The target was the ATP phosphoribosyltransferase of Agaricomycetes, or possibly one domain of it, and the binder was a nanobody (VHH) of 115 residues.

Target sequence: MMQRFKLVFFAPVSATQPVLQHLFTTFPQHVGRIGAYGGCAFVSRGTGQFTPQAGAQPAIGTVGVPERVEEDRVEVLVRGEVRRVLEELKKIHPYEEVAYDVYRLEEL

Starting nanobody: EVQLVESGGGLVQAGESLRLSCAASGSVTRLSYMGWYRQPPGKQREGVAAILLADYERYAESVKGRFAISKANAKNTVYLQMNSLRPEDTAVYYCKVKDGATFYWGQGTQVTVSS

Predicted starting complex, target first:
Amino acid sequence: MMQRFKLVFFAPVSATQPVLQHLFTTFPQHVGRIGAYGGCAFVSRGTGQFTPQAGAQPAIGTVGVPERVEEDRVEVLVRGEVRRVLEELKKIHPYEEVAYDVYRLEEL
Amino acid sequence: EVQLVESGGGLVQAGESLRLSCAASGSVTRLSYMGWYRQPPGKQREGVAAILLADYERYAESVKGRFAISKANAKNTVYLQMNSLRPEDTAVYYCKVKDGATFYWGQGTQVTVSS
Repeated sequence: MMQRFKLVFFAPVSATQPVLQHLFTTFPQHVGRIGAYGGCAFVSRGTGQFTPQAGAQPAIGTVGVPERVEEDRVEVLVRGEVRRVLEELKKIHPYEEVAYDVYRLEEL
Repeated sequence: EVQLVESGGGLVQAGESLRLSCAASGSVTRLSYMGWYRQPPGKQREGVAAILLADYERYAESVKGRFAISKANAKNTVYLQMNSLRPEDTAVYYCKVKDGATFYWGQGTQVTVSS
């Protein structure tokens, strides 16, 4: 039995679908597969906020200035291989620091 | 390894235009980010404009409507068209790209805008 995880990550709106498609294509049996359905994910539009700190190289904005940007919160099921999935997420994601969380799921 | 070469900087008068270029060479595989930064005299480096996945463009508020970022994928080159230049735009301009999980920086090109 492969361990089940919920991967949550945040992306600029334009990157959501390219990132998801890369993950689905690279891990067709591990990411977004629910029974006979592939490409499964849930996407929520919202406002991300952050203040770049000393040492940051933000794509837009200035160190010390609070930013608010339109982003998507993406939820996707991952079955096993989660470390490899995260490596690929970091490669394709456009940001310097990728915001993500991984939750281990009960098998019920 | 990826190498970046910026060009197109120089001295111009306020109100004029410049076009910066940044060519990526070497073992380029997939560019997920291409952008421009600047470091004004005595100040911290700041982000200016970027192209993200799906050609989504982002701009610093101070340059919106005046600067335009673009790219030529066949040449692995990113451009910054800078119009209506102001003395405040004086800075060393750097390009930054992401290839795979690694960010690369250019050496910088000086832009000086006189009043």

The site comprised helical residues V13–A15, P18, V19, H22 and K90–I92, together with loop residues P12, Q57–I60 and H93–E96. Numbering runs sequentially along each chain and follows no antibody scheme. All structures and outcomes were computed from models of the interface, and none was measured. Each trial altered the incumbent, the best design up to that point. This was initially the starting nanobody, which could not be placed reliably on the target.

## Trial 1: K98Y

K98Y, in the nanobody's CDR3, gave a predicted loss. A flexible, positively charged side chain became a neutral aromatic one. Neither design had a dependable pose, so no contact could account for the result.

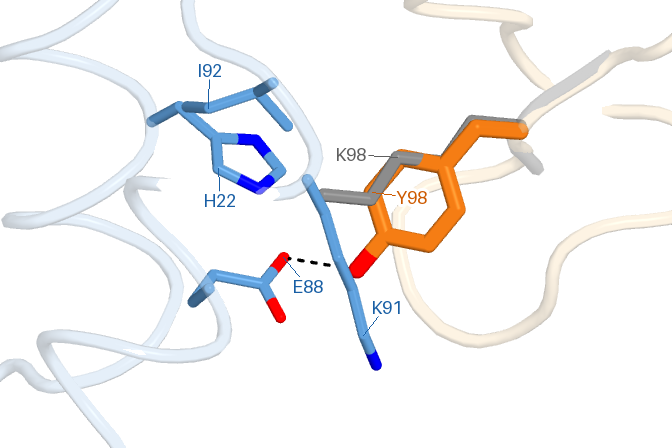
K98Y near target H22, E88, K91 and I92, with the old binder laid onto the new pose, the old side chain gray, the new one orange and target residues blue. Dashes in these pictures mark polar contacts in a single prediction; the description keeps to bonds found in a majority of the models.

## Trial 2: K96Y

Predicted affinity fell with K96Y, at the base of CDR3. This substitution also traded an amine for a bulky ring. The binding mode was uncertain before and after, leaving the cause unresolved.

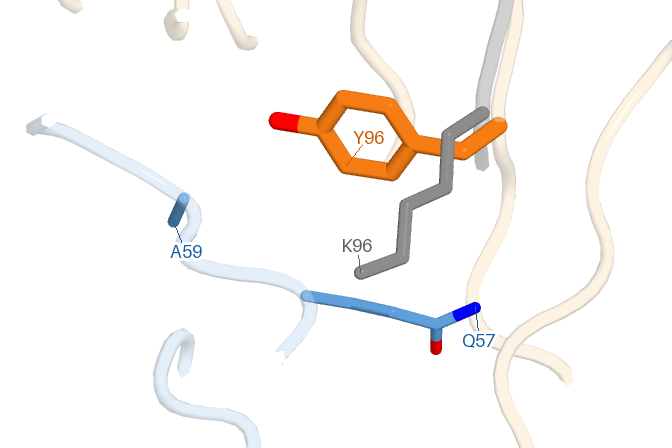
K96Y with target residues Q57 and A59.

## Trial 3: Y33N

Y33N, in CDR1, was predicted to be damaging. Asparagine offers much less nonpolar surface than tyrosine, which may have mattered, but neither model was reliable enough to identify a lost contact.

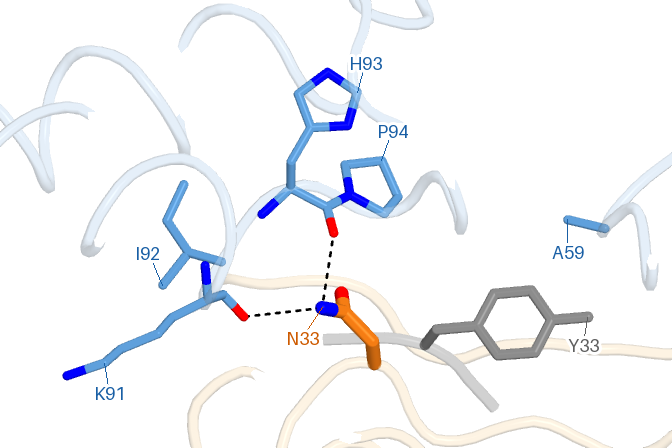
Y33N beside target A59 and K91–P94.

## Trial 4: F103Y

The CDR3 substitution F103Y was inferior by the score. It added only a hydroxyl to the ring. Burying such a group without a partner can be costly, although the uncertain poses could not show whether that happened here.

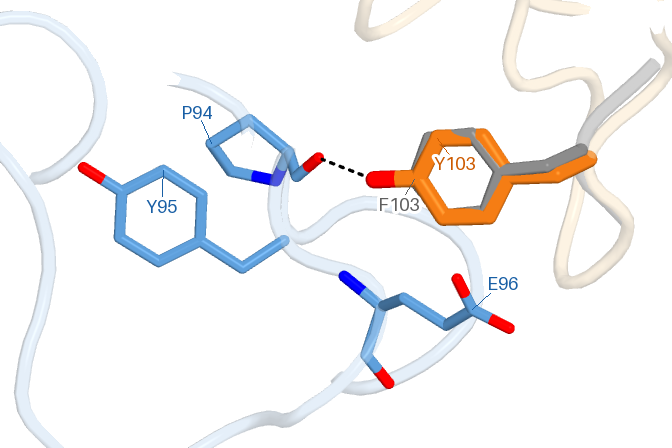
F103Y with target P94, Y95 and E96.

## Trial 5: Y59M

Y59M, in CDR2, was predicted to be tolerated, with little change either way. Exchanging the ring for a flexible thioether left the nanobody without a settled position, and the substitution was not retained.

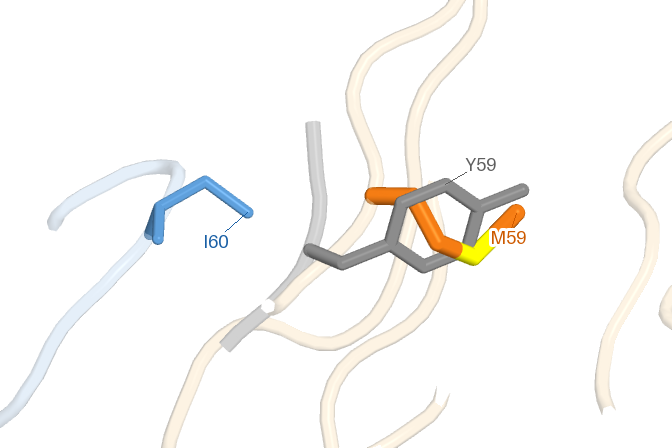
Y59M and target residue I60.

## Trial 6: K98Q

A predicted loss followed K98Q. Glutamine kept a fairly long, polar side chain in CDR3 but removed the charge. Its failure to match lysine hinted that polarity alone was insufficient, though no trustworthy contacts were available.

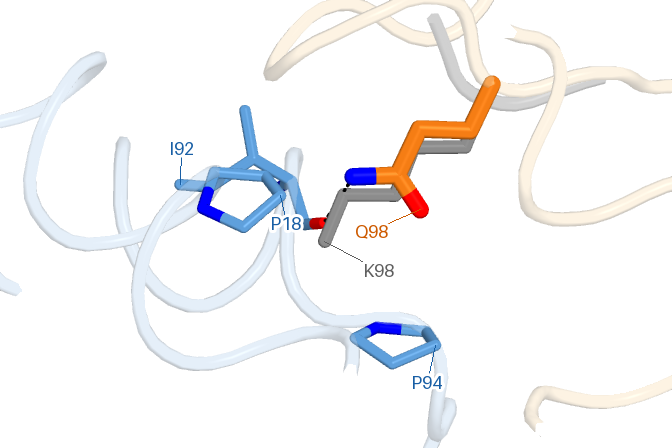
K98Q near target P18, I92 and P94, with the old binder laid onto the new pose.

## Trial 7: R30Y

R30Y left predicted affinity about level. Replacing this CDR1 arginine with an uncharged aromatic residue did not resolve how the nanobody sat on the target, and the incumbent stood.

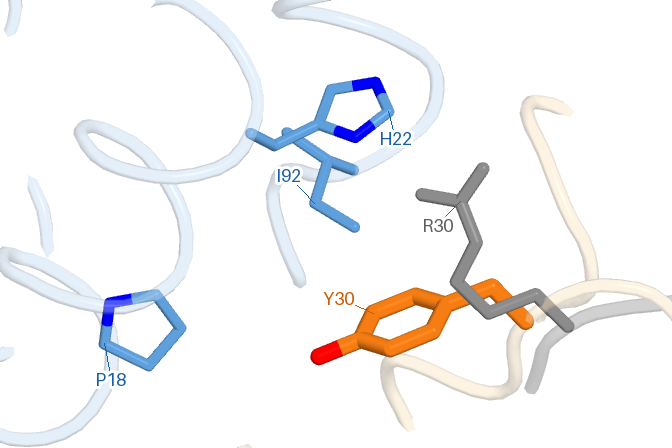
R30Y alongside target P18, H22 and I92.

## Trial 8: G100D

G100D, in CDR3, was essentially neutral by the score. Aspartate added a negative charge and restricted the backbone more than glycine, but the pose remained ambiguous. The substitution was not kept.

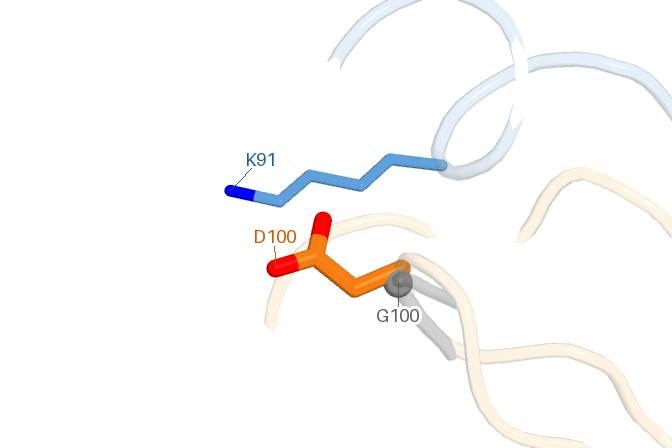
G100D and target residue K91.

## Trial 9: Y56F

Neither a predicted gain nor a clear loss came from Y56F, in CDR2. The tyrosine hydroxyl appeared dispensable in this still poorly placed design, and the incumbent was unchanged.

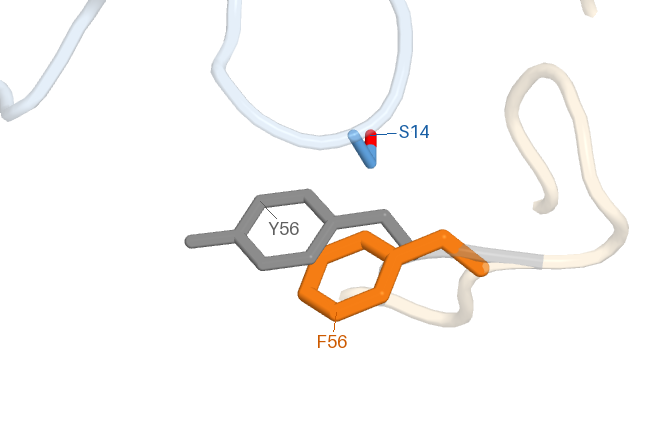
Y56F and target residue S14.

## Trial 10: K98T

K98T was predicted to be damaging, again with no credible binding mode. Short, branched threonine thus joined tyrosine and glutamine in falling below lysine. All three lack its positive charge, suggesting that the charge, perhaps together with its reach, was useful.

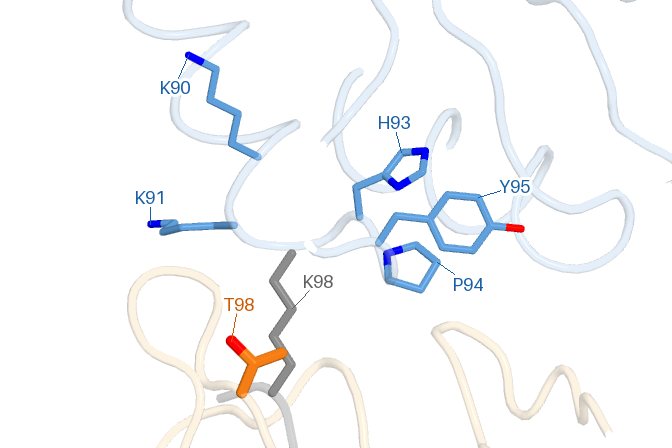
K98T with target K90, K91 and H93–Y95.

## Trial 11: R30I

R30I gave a predicted gain and became the incumbent. The complex now had a well-defined pose, in which nanobody I30 rested against target I92. Since tyrosine had made little difference here, removing the arginine's charge was probably not enough. A compact aliphatic side chain seemed to suit the hydrophobic neighbour better.

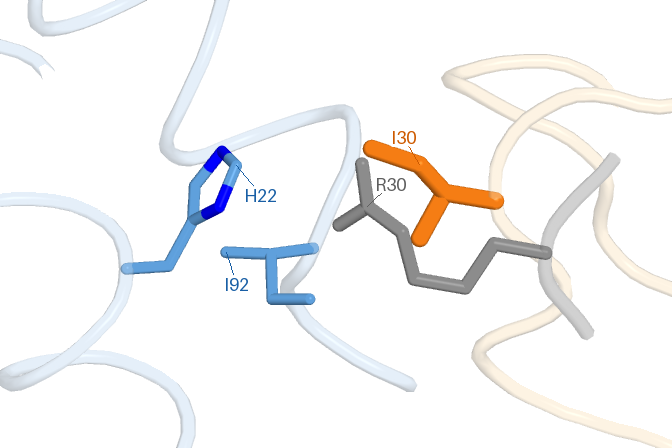
R30I beside target H22 and I92.

## Trial 12: S32Y

Predicted affinity dropped when S32Y was introduced into CDR1. The serine had lightly brushed target K91, I92, H93 and P94, whereas with tyrosine the pose became unreliable. A small residue lying near so much of the target may have occupied a space too tight for a ring.

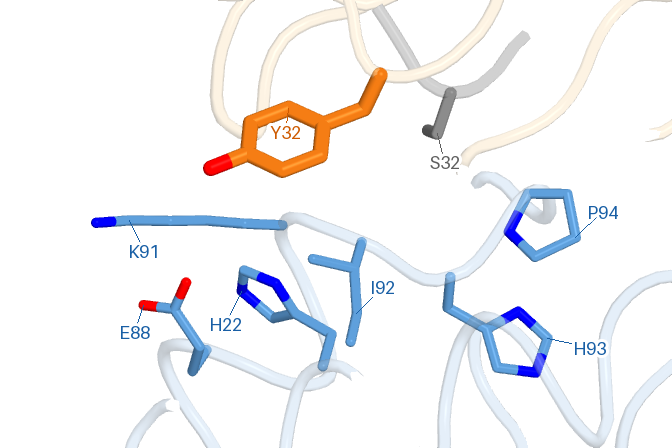
S32Y among target H22, E88 and K91–P94.

## Trial 13: F103N

F103N was inferior to the incumbent by the score. The CDR3 phenylalanine had lain against target Y95 and E96, and the asparagine variant could no longer be positioned with confidence. A small amide presumably could not replace the ring's broad surface. Both alternatives tried here were more polar than phenylalanine, and both fared worse.

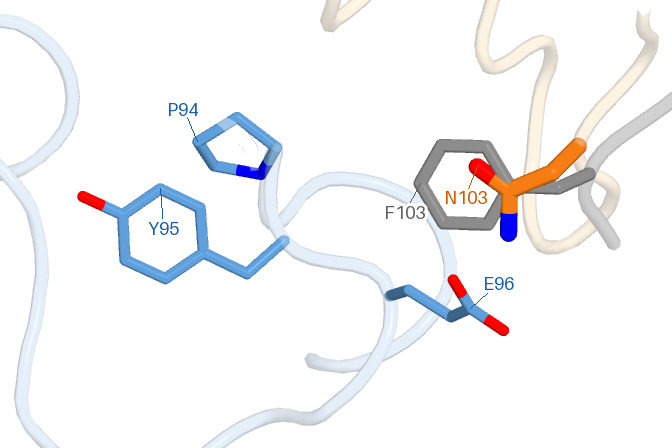
F103N with target P94, Y95 and E96.

## Trial 14: R58Y

R58Y, in CDR2, produced a predicted loss. Arginine had leaned on target I60, as the hydrocarbon portion of its long side chain allows. With tyrosine the binding mode was uncertain, perhaps because a rigid ring could not follow the same path.

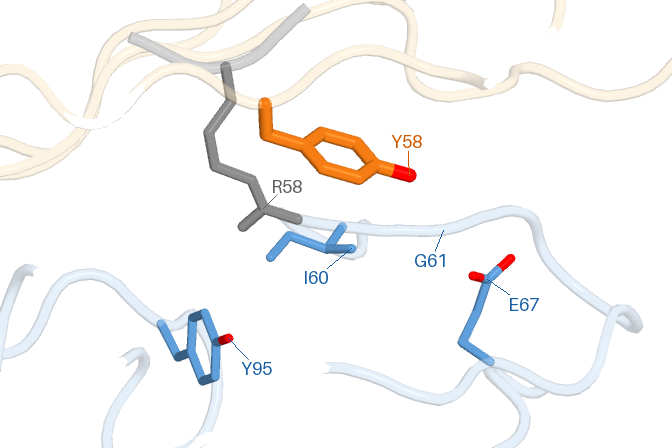
R58Y near target I60, G61, E67 and Y95.

## Trial 15: K96N

K96N was predicted to be damaging. Nanobody K96 had made only glancing contact with target Q57 and E96, yet replacing it left the pose in doubt. Such slight contacts did not explain the outcome, although loss of attraction to the acidic E96 would fit both this result and that of K96Y.

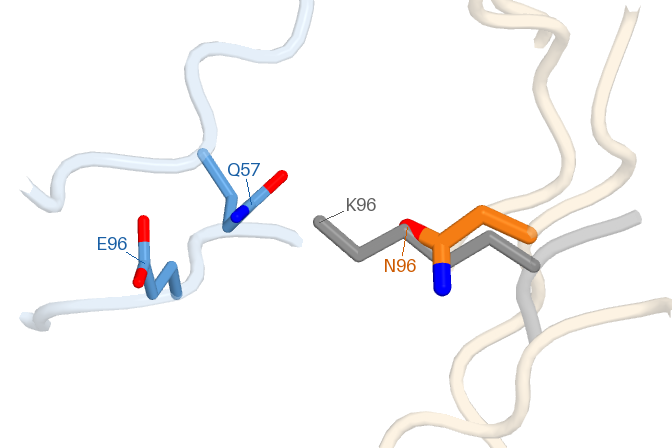
K96N with target Q57 and E96.

## Trial 16: Y56E

Predicted affinity rose with Y56E, which joined R30I in the incumbent. The CDR2 tyrosine had simply rested on target S14, while glutamate kept that contact and added a hydrogen bond to it. A carboxylate is a good acceptor for a serine, and this bond plausibly supplied the gain. Phenylalanine, which cannot form it, had earlier made little difference.

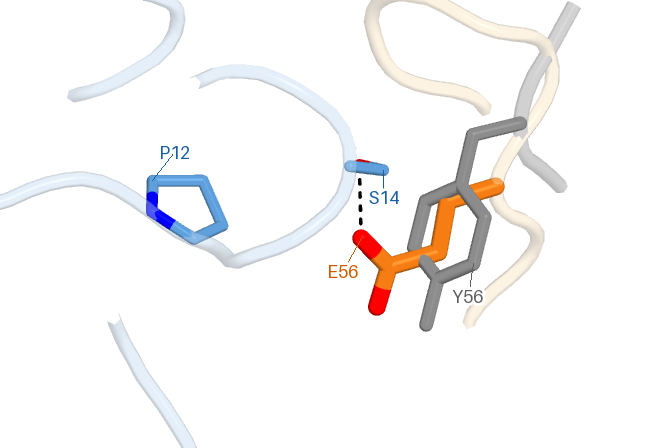
Y56E beside target P12 and S14.

## Trial 17: A54G

A54G, in CDR2, gave a large predicted gain and was carried forward. Alanine had pressed against target S14, whereas glycine only grazed S14 and P18. Elsewhere, nanobody L53 gained a main-chain hydrogen bond with the backbone of target A15, and nanobody S32 came to rest on target P94. Removing the methyl group, or freeing the backbone, probably let the loop settle closer to the helix.

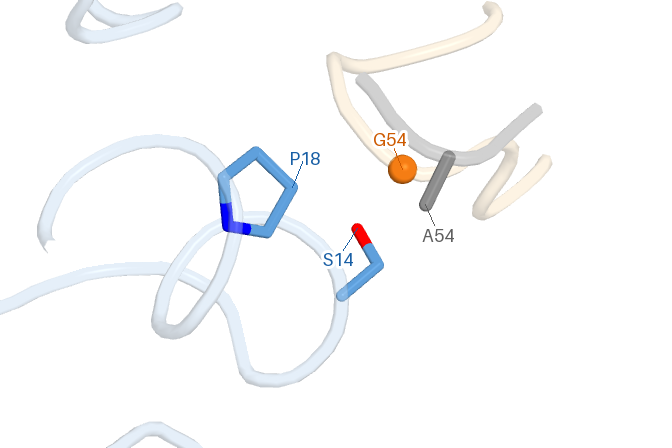
A54G with target S14 and P18.

## The final design

The best design overall was R30I/A54G/Y56E. It was far superior to the starting nanobody by the score, and its interface was modelled with confidence.

Final nanobody: EVQLVESGGGLVQAGESLRLSCAASGSVTILSYMGWYRQPPGKQREGVAAILLGDEERYAESVKGRFAISKANAKNTVYLQMNSLRPEDTAVYYCKVKDGATFYWGQGTQVTVSS

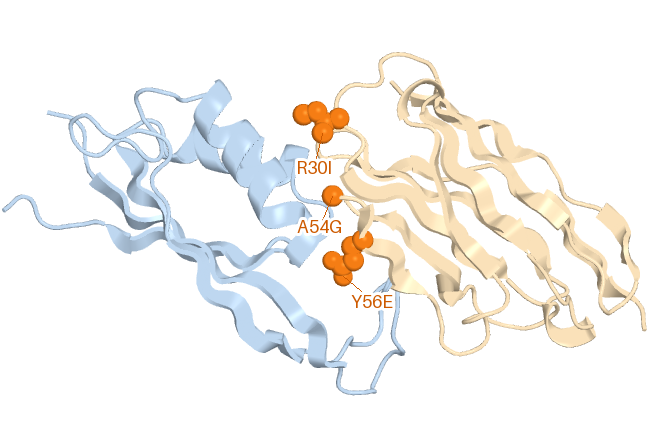
The whole final complex, with the target pale blue, the binder pale orange and the side chains that differ from the start as orange spheres.

At target S14–P18, the predictions favored a close approach by CDR2, with glycine at binder position 54 and a hydrogen-bond acceptor such as glutamate at 56. The backbone of binder L53 bonded to target S14 and A15, while its side chain lay against A15, P18, I92 and P94. Binder L52 covered target P12 and P94, although neither leucine was varied.

Along target K90–E96, the predictions favored nonpolar surfaces combined with hydrogen bonds to the target backbone. Binder I30 met I92, A101 met K91, Y33 lay on P94 and nearby A59, and F103 covered Y95 and E96. Small S32 bonded to the backbone of H93, and long K98 to those of K90 and H93, with both also resting on P94. At the Q57–I60 loop, binder R58 lay against I60 while bonding to target Y95, and framework Y37 bonded to the backbone of Q57.

The predictions disfavored a bulky ring at binder position 32 or 58, a small amide in place of Y33 or F103, an added hydroxyl on F103, and every neutral replacement tried for K96 or K98. The evidence for positions 33 and 98, and for F103Y, was less secure because it came from designs without a reliable pose.